Nanobody edits against an ANR family transcriptional regulator

The target is an ANR family transcriptional regulator from Yersinia intermedia: MPESECDWWTSDYVALATQAAEKEQAGAWEEAFLQWDLAANSALLDMNRAWAQGRARFCRKRHAVLLRQAMYQQGRLHPVVM

The starting nanobody binder, numbered sequentially like the target: EVQLVESGGGLVQPGGSLRLSCAASGYTVSDYNNGWYRQAPGKGREFVAAIYSSGSTLYADSVKGRFTISRDNSKNTVYLQMNSLRAEDTAVYYCAAWRLGTTRTSYWGQGTQVTVSS

Folding the sequences together gives this model.
């Protein structure tokens, strides 16, 4: 487990991932996406990097869904038949 | 073949300013996320600032309002303007480049020393 301790002692991954999780819990999907991507870049361990990358992808998809819903409600985008 | 070369570090008095440059080759800076990290003696590496390919920027709380990240796409260069420097800003500063998503992580420069001392 020395690599997980390296992230805690020699990088700011935990602090950045905590901030990302707070943004995700608040539904701030675009901010959470960027914060998770930043945490992934700061990770020294492959497991932490993979986790943060997965959270970043999830948040990015949530943001895109909400953006499309907002465009439909404004009448700016017709439903996509694909 | 990707290469990042930092410059602009040096010795400066508290309250002073420096501008760091990161000249990139082997990739186009506007296609990547670019950032600055720093490492002080005896400490872990710390995130400082990032500029994403979209143009969105993020800053560490400790530098917000004092540091500004920017890029010049015509020179393929990323900058860090550091104002109101403090002793706590003393560190080796590294630039980094990475892509969004699941692929290969970051490319790193060799670092430039910034020393804030009276």
């Amino acid at each position: 487990m020395p690599e997980s301790e390296c992230d805690w002692w020699t990088s700011d991954y935990v602090a950045l991932a905590t901030q990302a999780a707070e943004k995700e819990q608040a539904g701030a999907w675009e901010e959470a996406f960027l914060q998770w991507d930043l945490a992934a870049n700061s990770a020294l361990l492959d497991m932490n990097r993979a986790w943060a990358q997965g959270r970043a992808r999830f948040c990015r998809k949530r943001h895109a869904v909400l953006l499309r819903q907002a465009m439909y409600q404004q009448g700016r985008l017709h439903p996509v038949v694909m | 073949e990707v290469q990042l070369v930092e410059s602009g570090g040096g010795l400066v008095q508290p309250g002073g300013s420096l501008r760091l440059s990161c000249a990139a080759s082997g990739y186009t800076v506007s296609d990547y996320n670019n950032g600055w990290y720093r490492q002080a003696p005896g400490k872990g590496r710390e995130f400082v600032a990032a500029i994403y390919s979209s143009g969105s920027t993020l800053y560490a709380d400790s530098v917000k309002g004092r540091f500004t990240i920017s890029r010049d796409n015509s020179k393929n260069t990323v900058y860090l303007q550091m104002n109101s420097l403090r002793a706590e800003d003393t560190a080796v500063y590294y630039c980094a480049a990475w892509r969004l998503g699941t692929t290969r992580t970051s490319y790193w420069g060799q670092g430039t020393q910034v020393t804030v001392s009276s």

Every structure and binding effect described here is computed, not measured.

Say the first trial changes binder Ser56 to Arg and Ser106 to Arg: is the prediction a gain, a loss or no real change in binding? No real change. In CDR2, Ser56 only grazes target Leu34, whereas Arg56 packs against it and forms a salt bridge with target Glu30. In CDR3, Arg106 keeps serine's hydrogen bond to target Asn41 and adds packing and a bond to its backbone. The extra contacts bring no clear benefit, so the starting design remains the template, the running best on which edits are made.

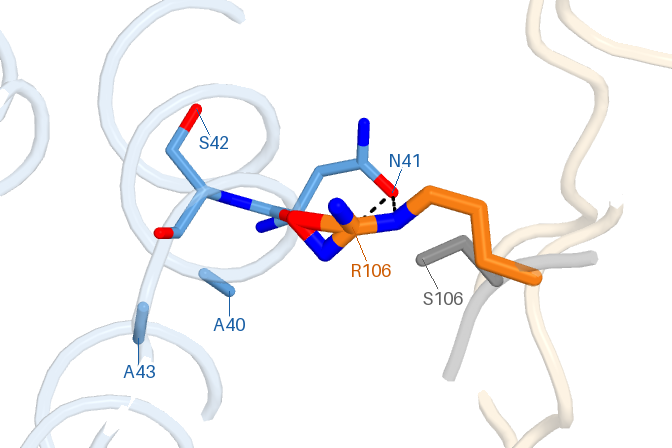
Ser106 to Arg near target Asn41 and Ser42, with the old side chain gray, the new one orange and target residues blue. In every panel, a dashed line is a polar contact in that particular model; the description keeps to bonds found in a majority of the models.

Are binder Leu58 to Val and Leu100 to Lys predicted to help or hurt? They hurt. In the template, Leu58 of CDR2 rests on target Leu34, and Leu100 of CDR3 on target Phe33 and Asp37. The variant cannot be placed reliably. Shortening one leucine and charging the other may both cost hydrophobic contact.

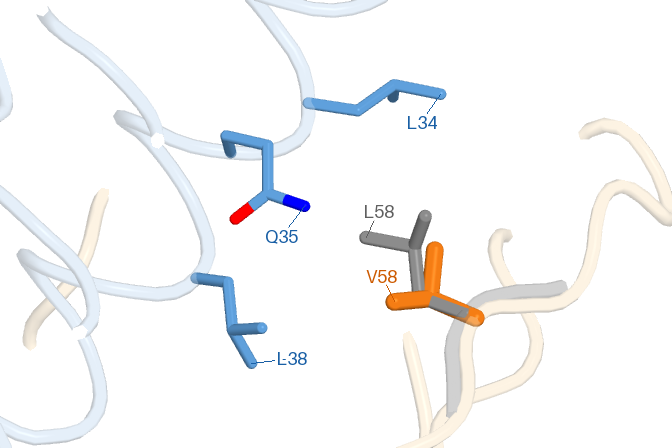
Leu58 to Val, overlaid on the template's pose, near target Leu34, Gln35 and Leu38.

Do binder Ser56 to Gly and Leu100 to Arg weaken or strengthen the modelled association? They weaken it. Ser56 has little contact to lose, but Leu100 lies against target Phe33 and Asp37. A positive charge might seem suited to that aspartate, yet again no trustworthy pose emerges, and neither edit is isolated.

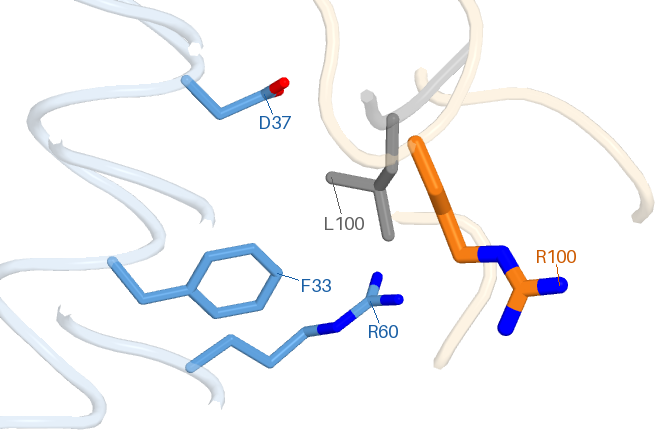
Leu100 to Arg, overlaid on the template's pose, near target Phe33, Asp37 and Arg60.

Are binder Tyr52 to Asn, Gly101 to Tyr and Thr102 to Tyr tolerated without loss of predicted affinity? No, affinity is lost, and the pose is uncertain. Tyr52 in CDR2 packs against target Leu34 and Asp37, hydrogen-bonding to the former's backbone and to the latter. Asparagine probably cannot do both jobs. The new tyrosines also add bulk where CDR3 only brushes the target.

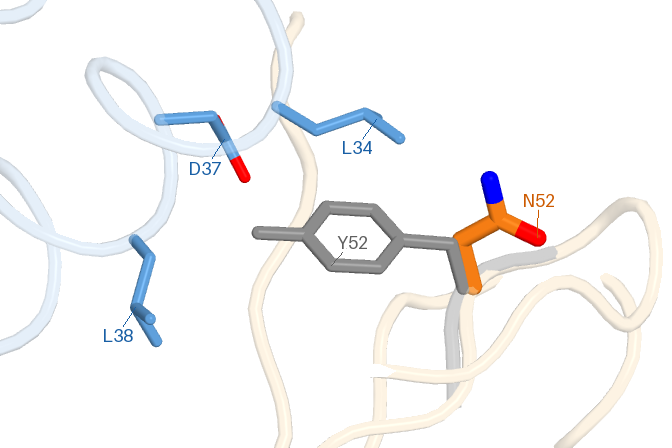
Tyr52 to Asn, overlaid on the template's pose, near target Leu34, Asp37 and Leu38.

What verdict would you expect for binder Ser56 to Thr with Thr103 to Gly? Strongly favourable; predicted binding rises greatly. Thr56, with its extra methyl group, packs on target Leu34. Thr103 hardly meets target Gln53, but Gly103 makes a backbone hydrogen bond to target Arg49, perhaps because glycine lets CDR3 settle closer. The binder shifts: its Arg104 backbone bonds to target Asn41, while its framework Tyr37 releases target Asn41 and Ser42. The edits share the credit, and this becomes the template.

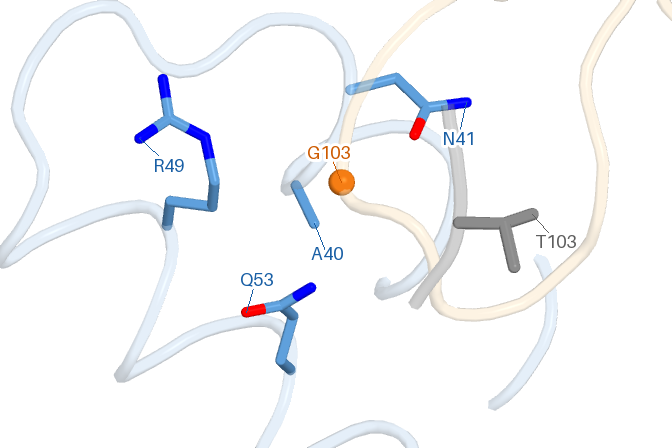
Thr103 to Gly, with the old binder overlaid on the new pose, near target Asn41, Arg49 and Gln53.

Suppose binder Leu100 changes to Trp: gain, loss or no real change in predicted binding? A gain. Tryptophan keeps leucine's packing on target Phe33 and Asp37, extends to target Ala56, Arg57 and Arg60, and hydrogen-bonds to the Phe33 backbone. A broad ring with an NH donor appears to suit this patch. Trp100 joins the template.

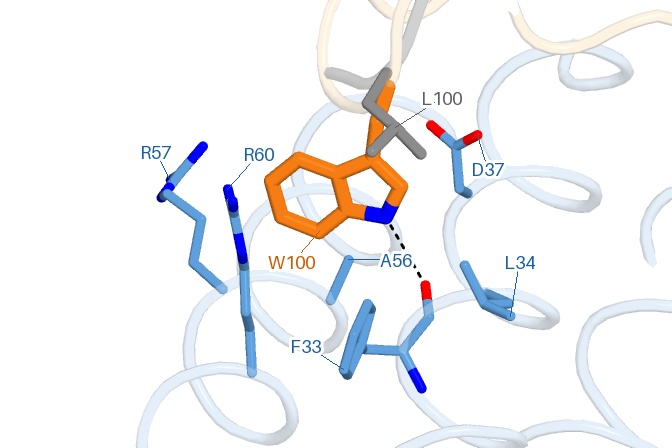
Leu100 to Trp among target Phe33, Asp37, Ala56, Arg57 and Arg60.

Is binder Gly103 to Val expected to help or hurt? It hurts badly. In this template the glycine lightly touches target Ala40, Asn41, Arg49 and Gln53, whereas valine holds no lasting contact. Binder Tyr52 and Leu58 also lose target Leu38. A branched side chain may prevent the loop's close approach.

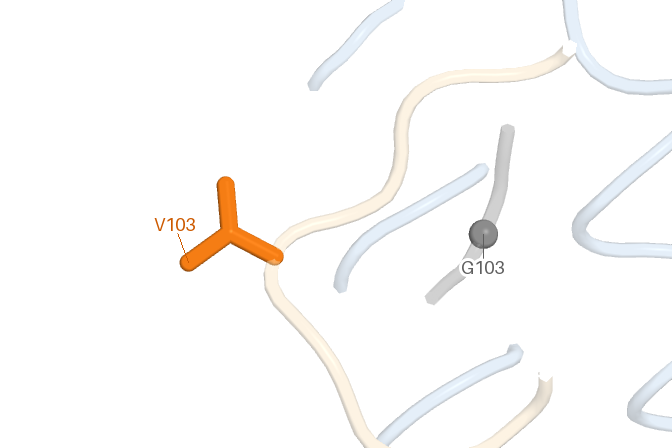
Gly103 to Val, with the old binder overlaid on the new pose and no target residue near enough to draw.

Does a binder carrying Ser54 to Lys, Thr102 to Ser and Arg104 to Lys associate more weakly or more strongly in the prediction? Far more weakly. Lys54 in CDR2 loses serine's faint touch on target Glu30, position 102 stays marginal, and Lys104 keeps the backbone bond to target Asn41. Binder Trp100 loses its hydrogen bond to target Phe33, but the contacts hardly explain so large a drop.

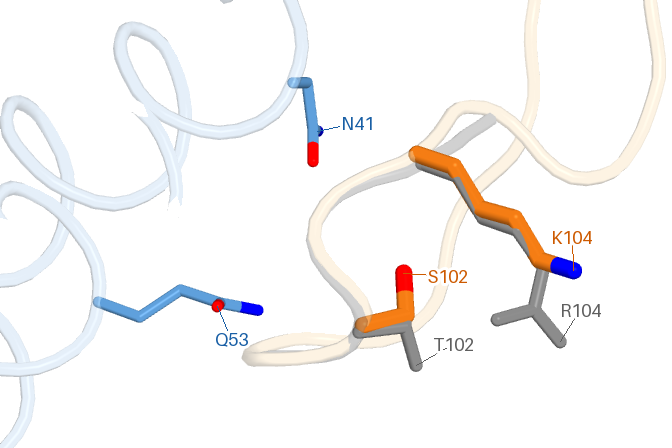
Thr102 to Ser and Arg104 to Lys near target Asn41 and Gln53.

Can the binder take Asn33 to Asp and Trp100 to Ile without losing predicted affinity? No, affinity falls. Isoleucine still packs on target Phe33 and Asp37, but lacks tryptophan's hydrogen bond and its reach to target Ala56, Arg57 and Arg60. In CDR1, Asn33 skims target Asp37; aspartate makes no stable contact and may be repelled.

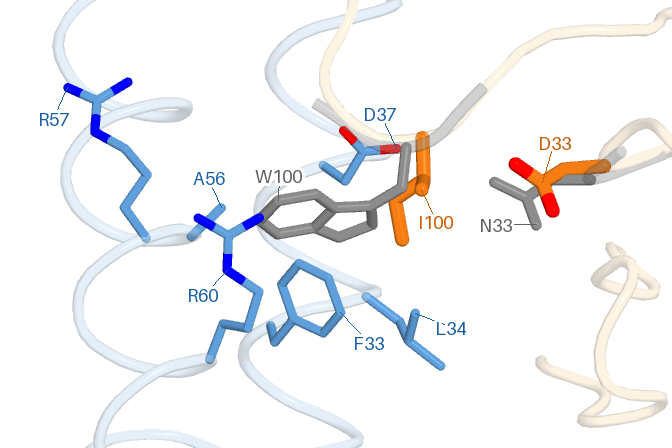
Trp100 to Ile and Asn33 to Asp near target Phe33, Asp37 and Arg60.

How would you judge binder Trp100 to Ala? Very unfavourable; modelled binding drops sharply. Alanine scarcely reaches target Phe33 and Asp37, and the ring's other contacts vanish. Binder Thr56 also loses a hydrogen bond to target Glu30. This lone edit supports reading Trp100 as an anchor.

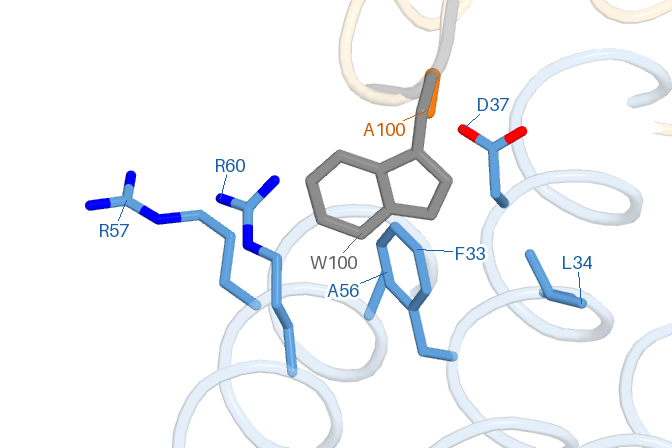
Trp100 to Ala near target Phe33, Asp37, Arg57 and Arg60.

Say binder Gly103 changes to Phe: does predicted binding rise, fall or hold? It falls steeply. The ring finds no steady partner in place of glycine's light contacts around target Arg49. The pose shifts, breaking hydrogen bonds from binder Thr56 to target Glu30 and binder Asp61 to target Gln19. As with valine, bulk here seems to unsettle the wider interface.

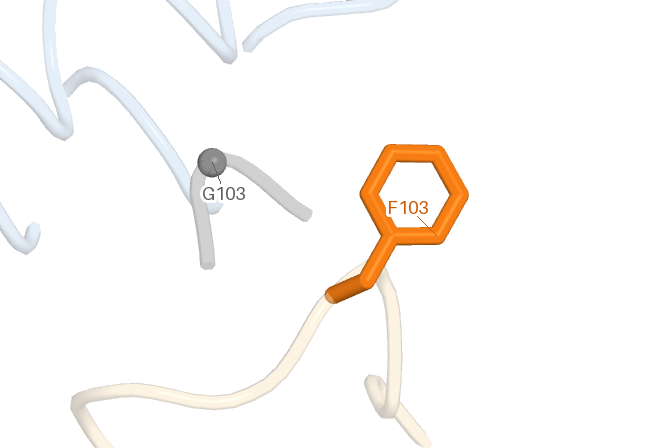
Gly103 to Phe, with the old binder overlaid on the new pose and no target residue within drawing range.

Are binder Asn33 to Ala, Thr105 to Val and Ser106 to Asn predicted to help or hurt? They help. Ala33 gives up a slight touch on target Asp37. In CDR3, Val105 newly grazes target Asn41, and position 106 has no steady contact before or after. Binder Tyr52 regains packing on target Asp37, but these small changes leave the gain largely unexplained. All three edits enter the template.

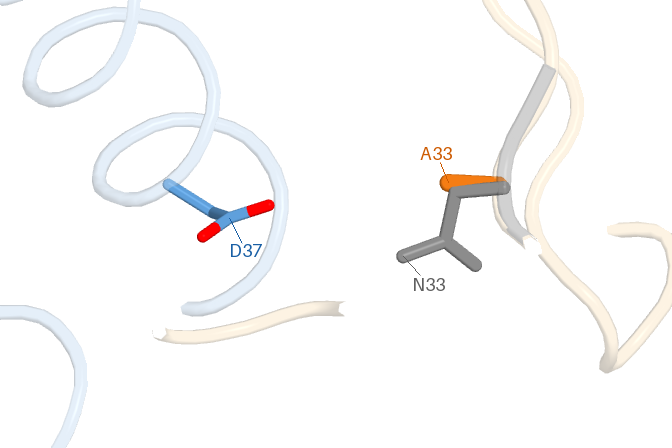
Asn33 to Ala near target Asp37.

Do binder Leu58 to Phe, Trp100 to Leu and Gly103 to Ser weaken or strengthen the computed association? They weaken it. Phe58 keeps target Leu34 and Leu38 and adds target Lys23, Glu31 and Gln35. Ser103 trades the backbone bond to target Arg49 for local packing and a hydrogen bond to target Gln53. Leu100, however, loses tryptophan's hydrogen bond and its reach to target Ala56, Arg57 and Arg60, which may outweigh those additions.

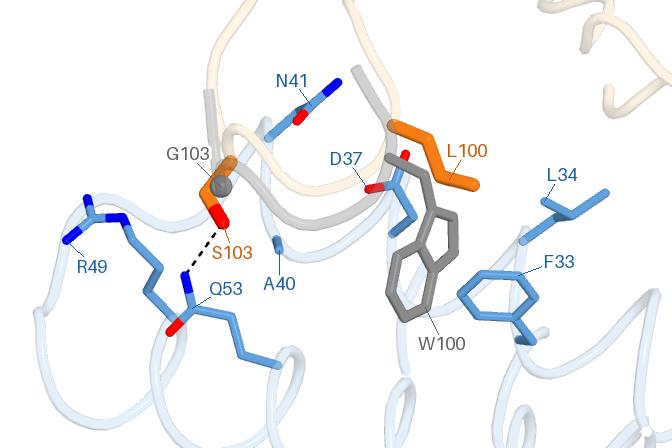
Trp100 to Leu and Gly103 to Ser near target Phe33, Asp37, Arg49 and Gln53.

Does predicted affinity survive binder Tyr52 to Phe, Leu58 to Trp and Tyr59 to Ser? No, much is lost. Lacking the hydroxyl, Phe52 still packs on target Leu34 and Leu38 but makes no hydrogen bond to Leu34 or Asp37. Trp58 bonds to target Gln35 but leaves Leu34, and Ser59 in CDR2 loses the backbone bond to target Gln19. Any of these could contribute.

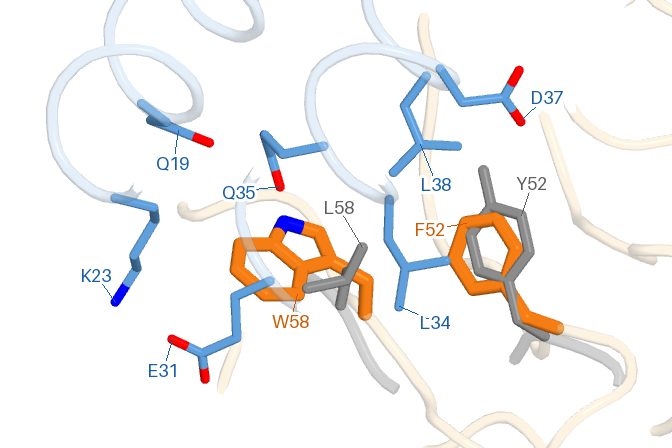
Leu58 to Trp and Tyr52 to Phe near target Leu34, Gln35, Asp37 and Leu38.

What is your verdict on binder Tyr52 to Trp with Gly101 to Leu? Very unfavourable; expected binding goes far down. Trp52 retains hydrophobic packing but not tyrosine's hydrogen bonds. Leu101 keeps glycine's backbone bonds to target Asp37 and Gln53 and packs on target Phe33, Ala56 and Arg57. It may compete for that surface with binder Trp100, which loses its bond to target Phe33 and its packing on Asp37.

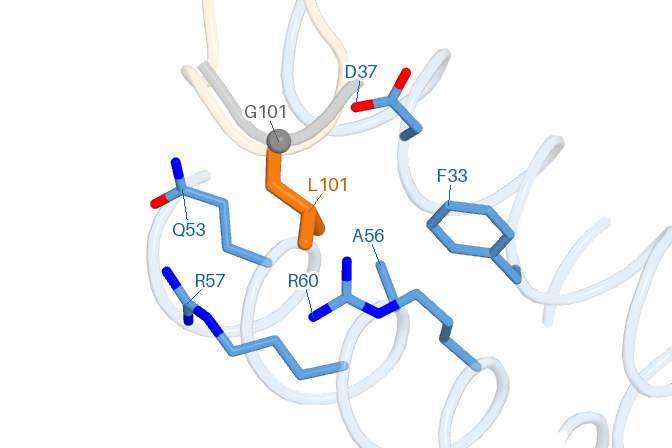
Gly101 to Leu near target Phe33, Gln53, Ala56 and Arg57.

Take binder Thr56 to Ser, Trp100 to Leu and Thr102 to Pro: a predicted gain, loss or neither? A large loss. Ser56 lets go of target Glu30 and Leu34, and Leu100 covers less of the target than tryptophan. Pro102 gains a backbone hydrogen bond to target Gln53, but binder Tyr52 loses its hydrogen bonds. Undoing earlier edits at 56 and 100 plausibly contributes.

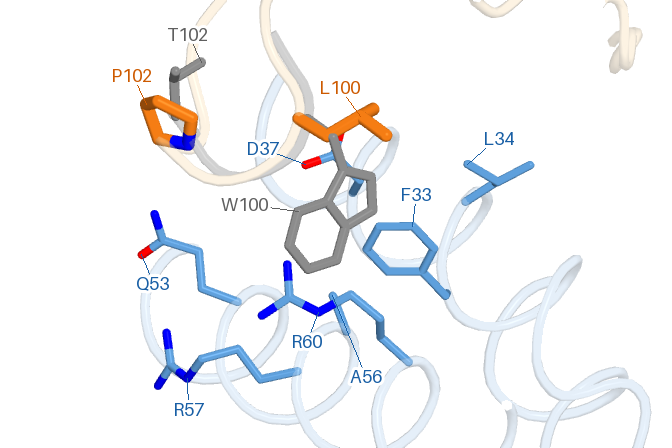
Trp100 to Leu and Thr102 to Pro near target Phe33, Gln53 and Arg57.

Should binder Gly101 to Tyr and Gly103 to Glu help or hurt predicted binding? They hurt severely, leaving no dependable pose. In the template, Gly101 bonds through its backbone to target Asp37 and Gln53, and Gly103 to target Arg49. Glutamate could in principle pair with that arginine, but large side chains probably obstruct this close backbone fit.

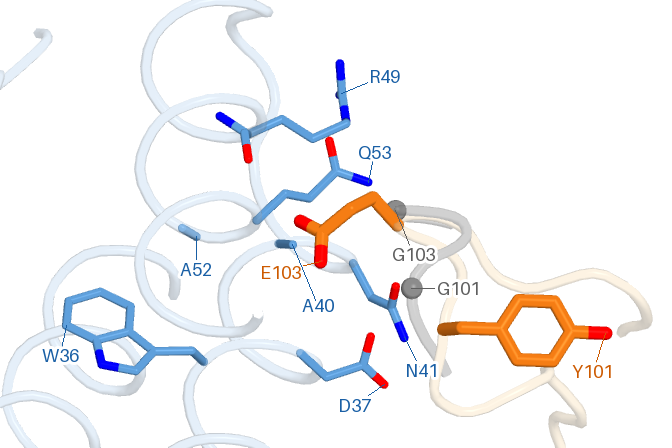
Gly103 to Glu and Gly101 to Tyr, overlaid on the template's pose, near target Asp37, Arg49 and Gln53.

The best design carries Asn33 to Ala, Ser56 to Thr, Leu100 to Trp, Thr103 to Gly, Thr105 to Val and Ser106 to Asn. It has a confidently modelled interface and is predicted to bind far better than the start: EVQLVESGGGLVQPGGSLRLSCAASGYTVSDYANGWYRQAPGKGREFVAAIYSSGTTLYADSVKGRFTISRDNSKNTVYLQMNSLRAEDTAVYYCAAWRWGTGRVNYWGQGTQVTVSS

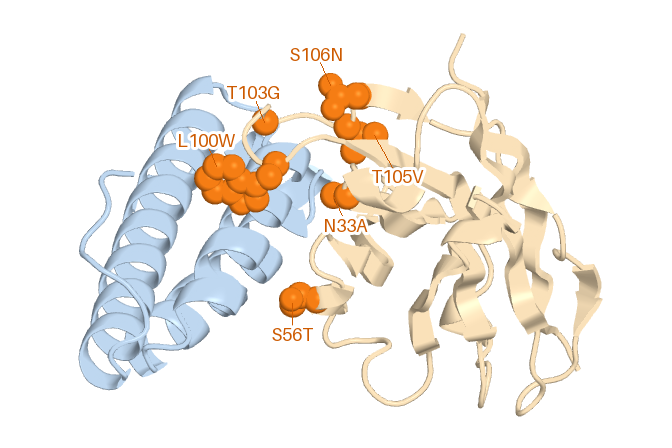
The final complex, with the target pale blue, the binder pale orange and side chains that differ from the start as orange spheres.

Against this target, the predictions favour tryptophan at binder position 100, spanning target Phe33, Asp37, Ala56, Arg57 and Arg60, and glycine at 103, bringing the backbone close to target Arg49. Single edits support both choices. Combined edits suggest keeping binder Gly101, Tyr52 with its hydroxyl for target Leu34 and Asp37, Thr56 for target Glu30 and Leu34, and Leu58 for target Leu34 and Leu38. Binder Phe47, against target Leu16 and Leu38, and Trp98, bonded to target Asp37, also carry the interface but are untested.

The predictions disfavour smaller or charged residues at binder position 100, bulk at 101 or 103, and replacing Tyr52, even with another aromatic. Added contacts alone do not ensure better predicted binding.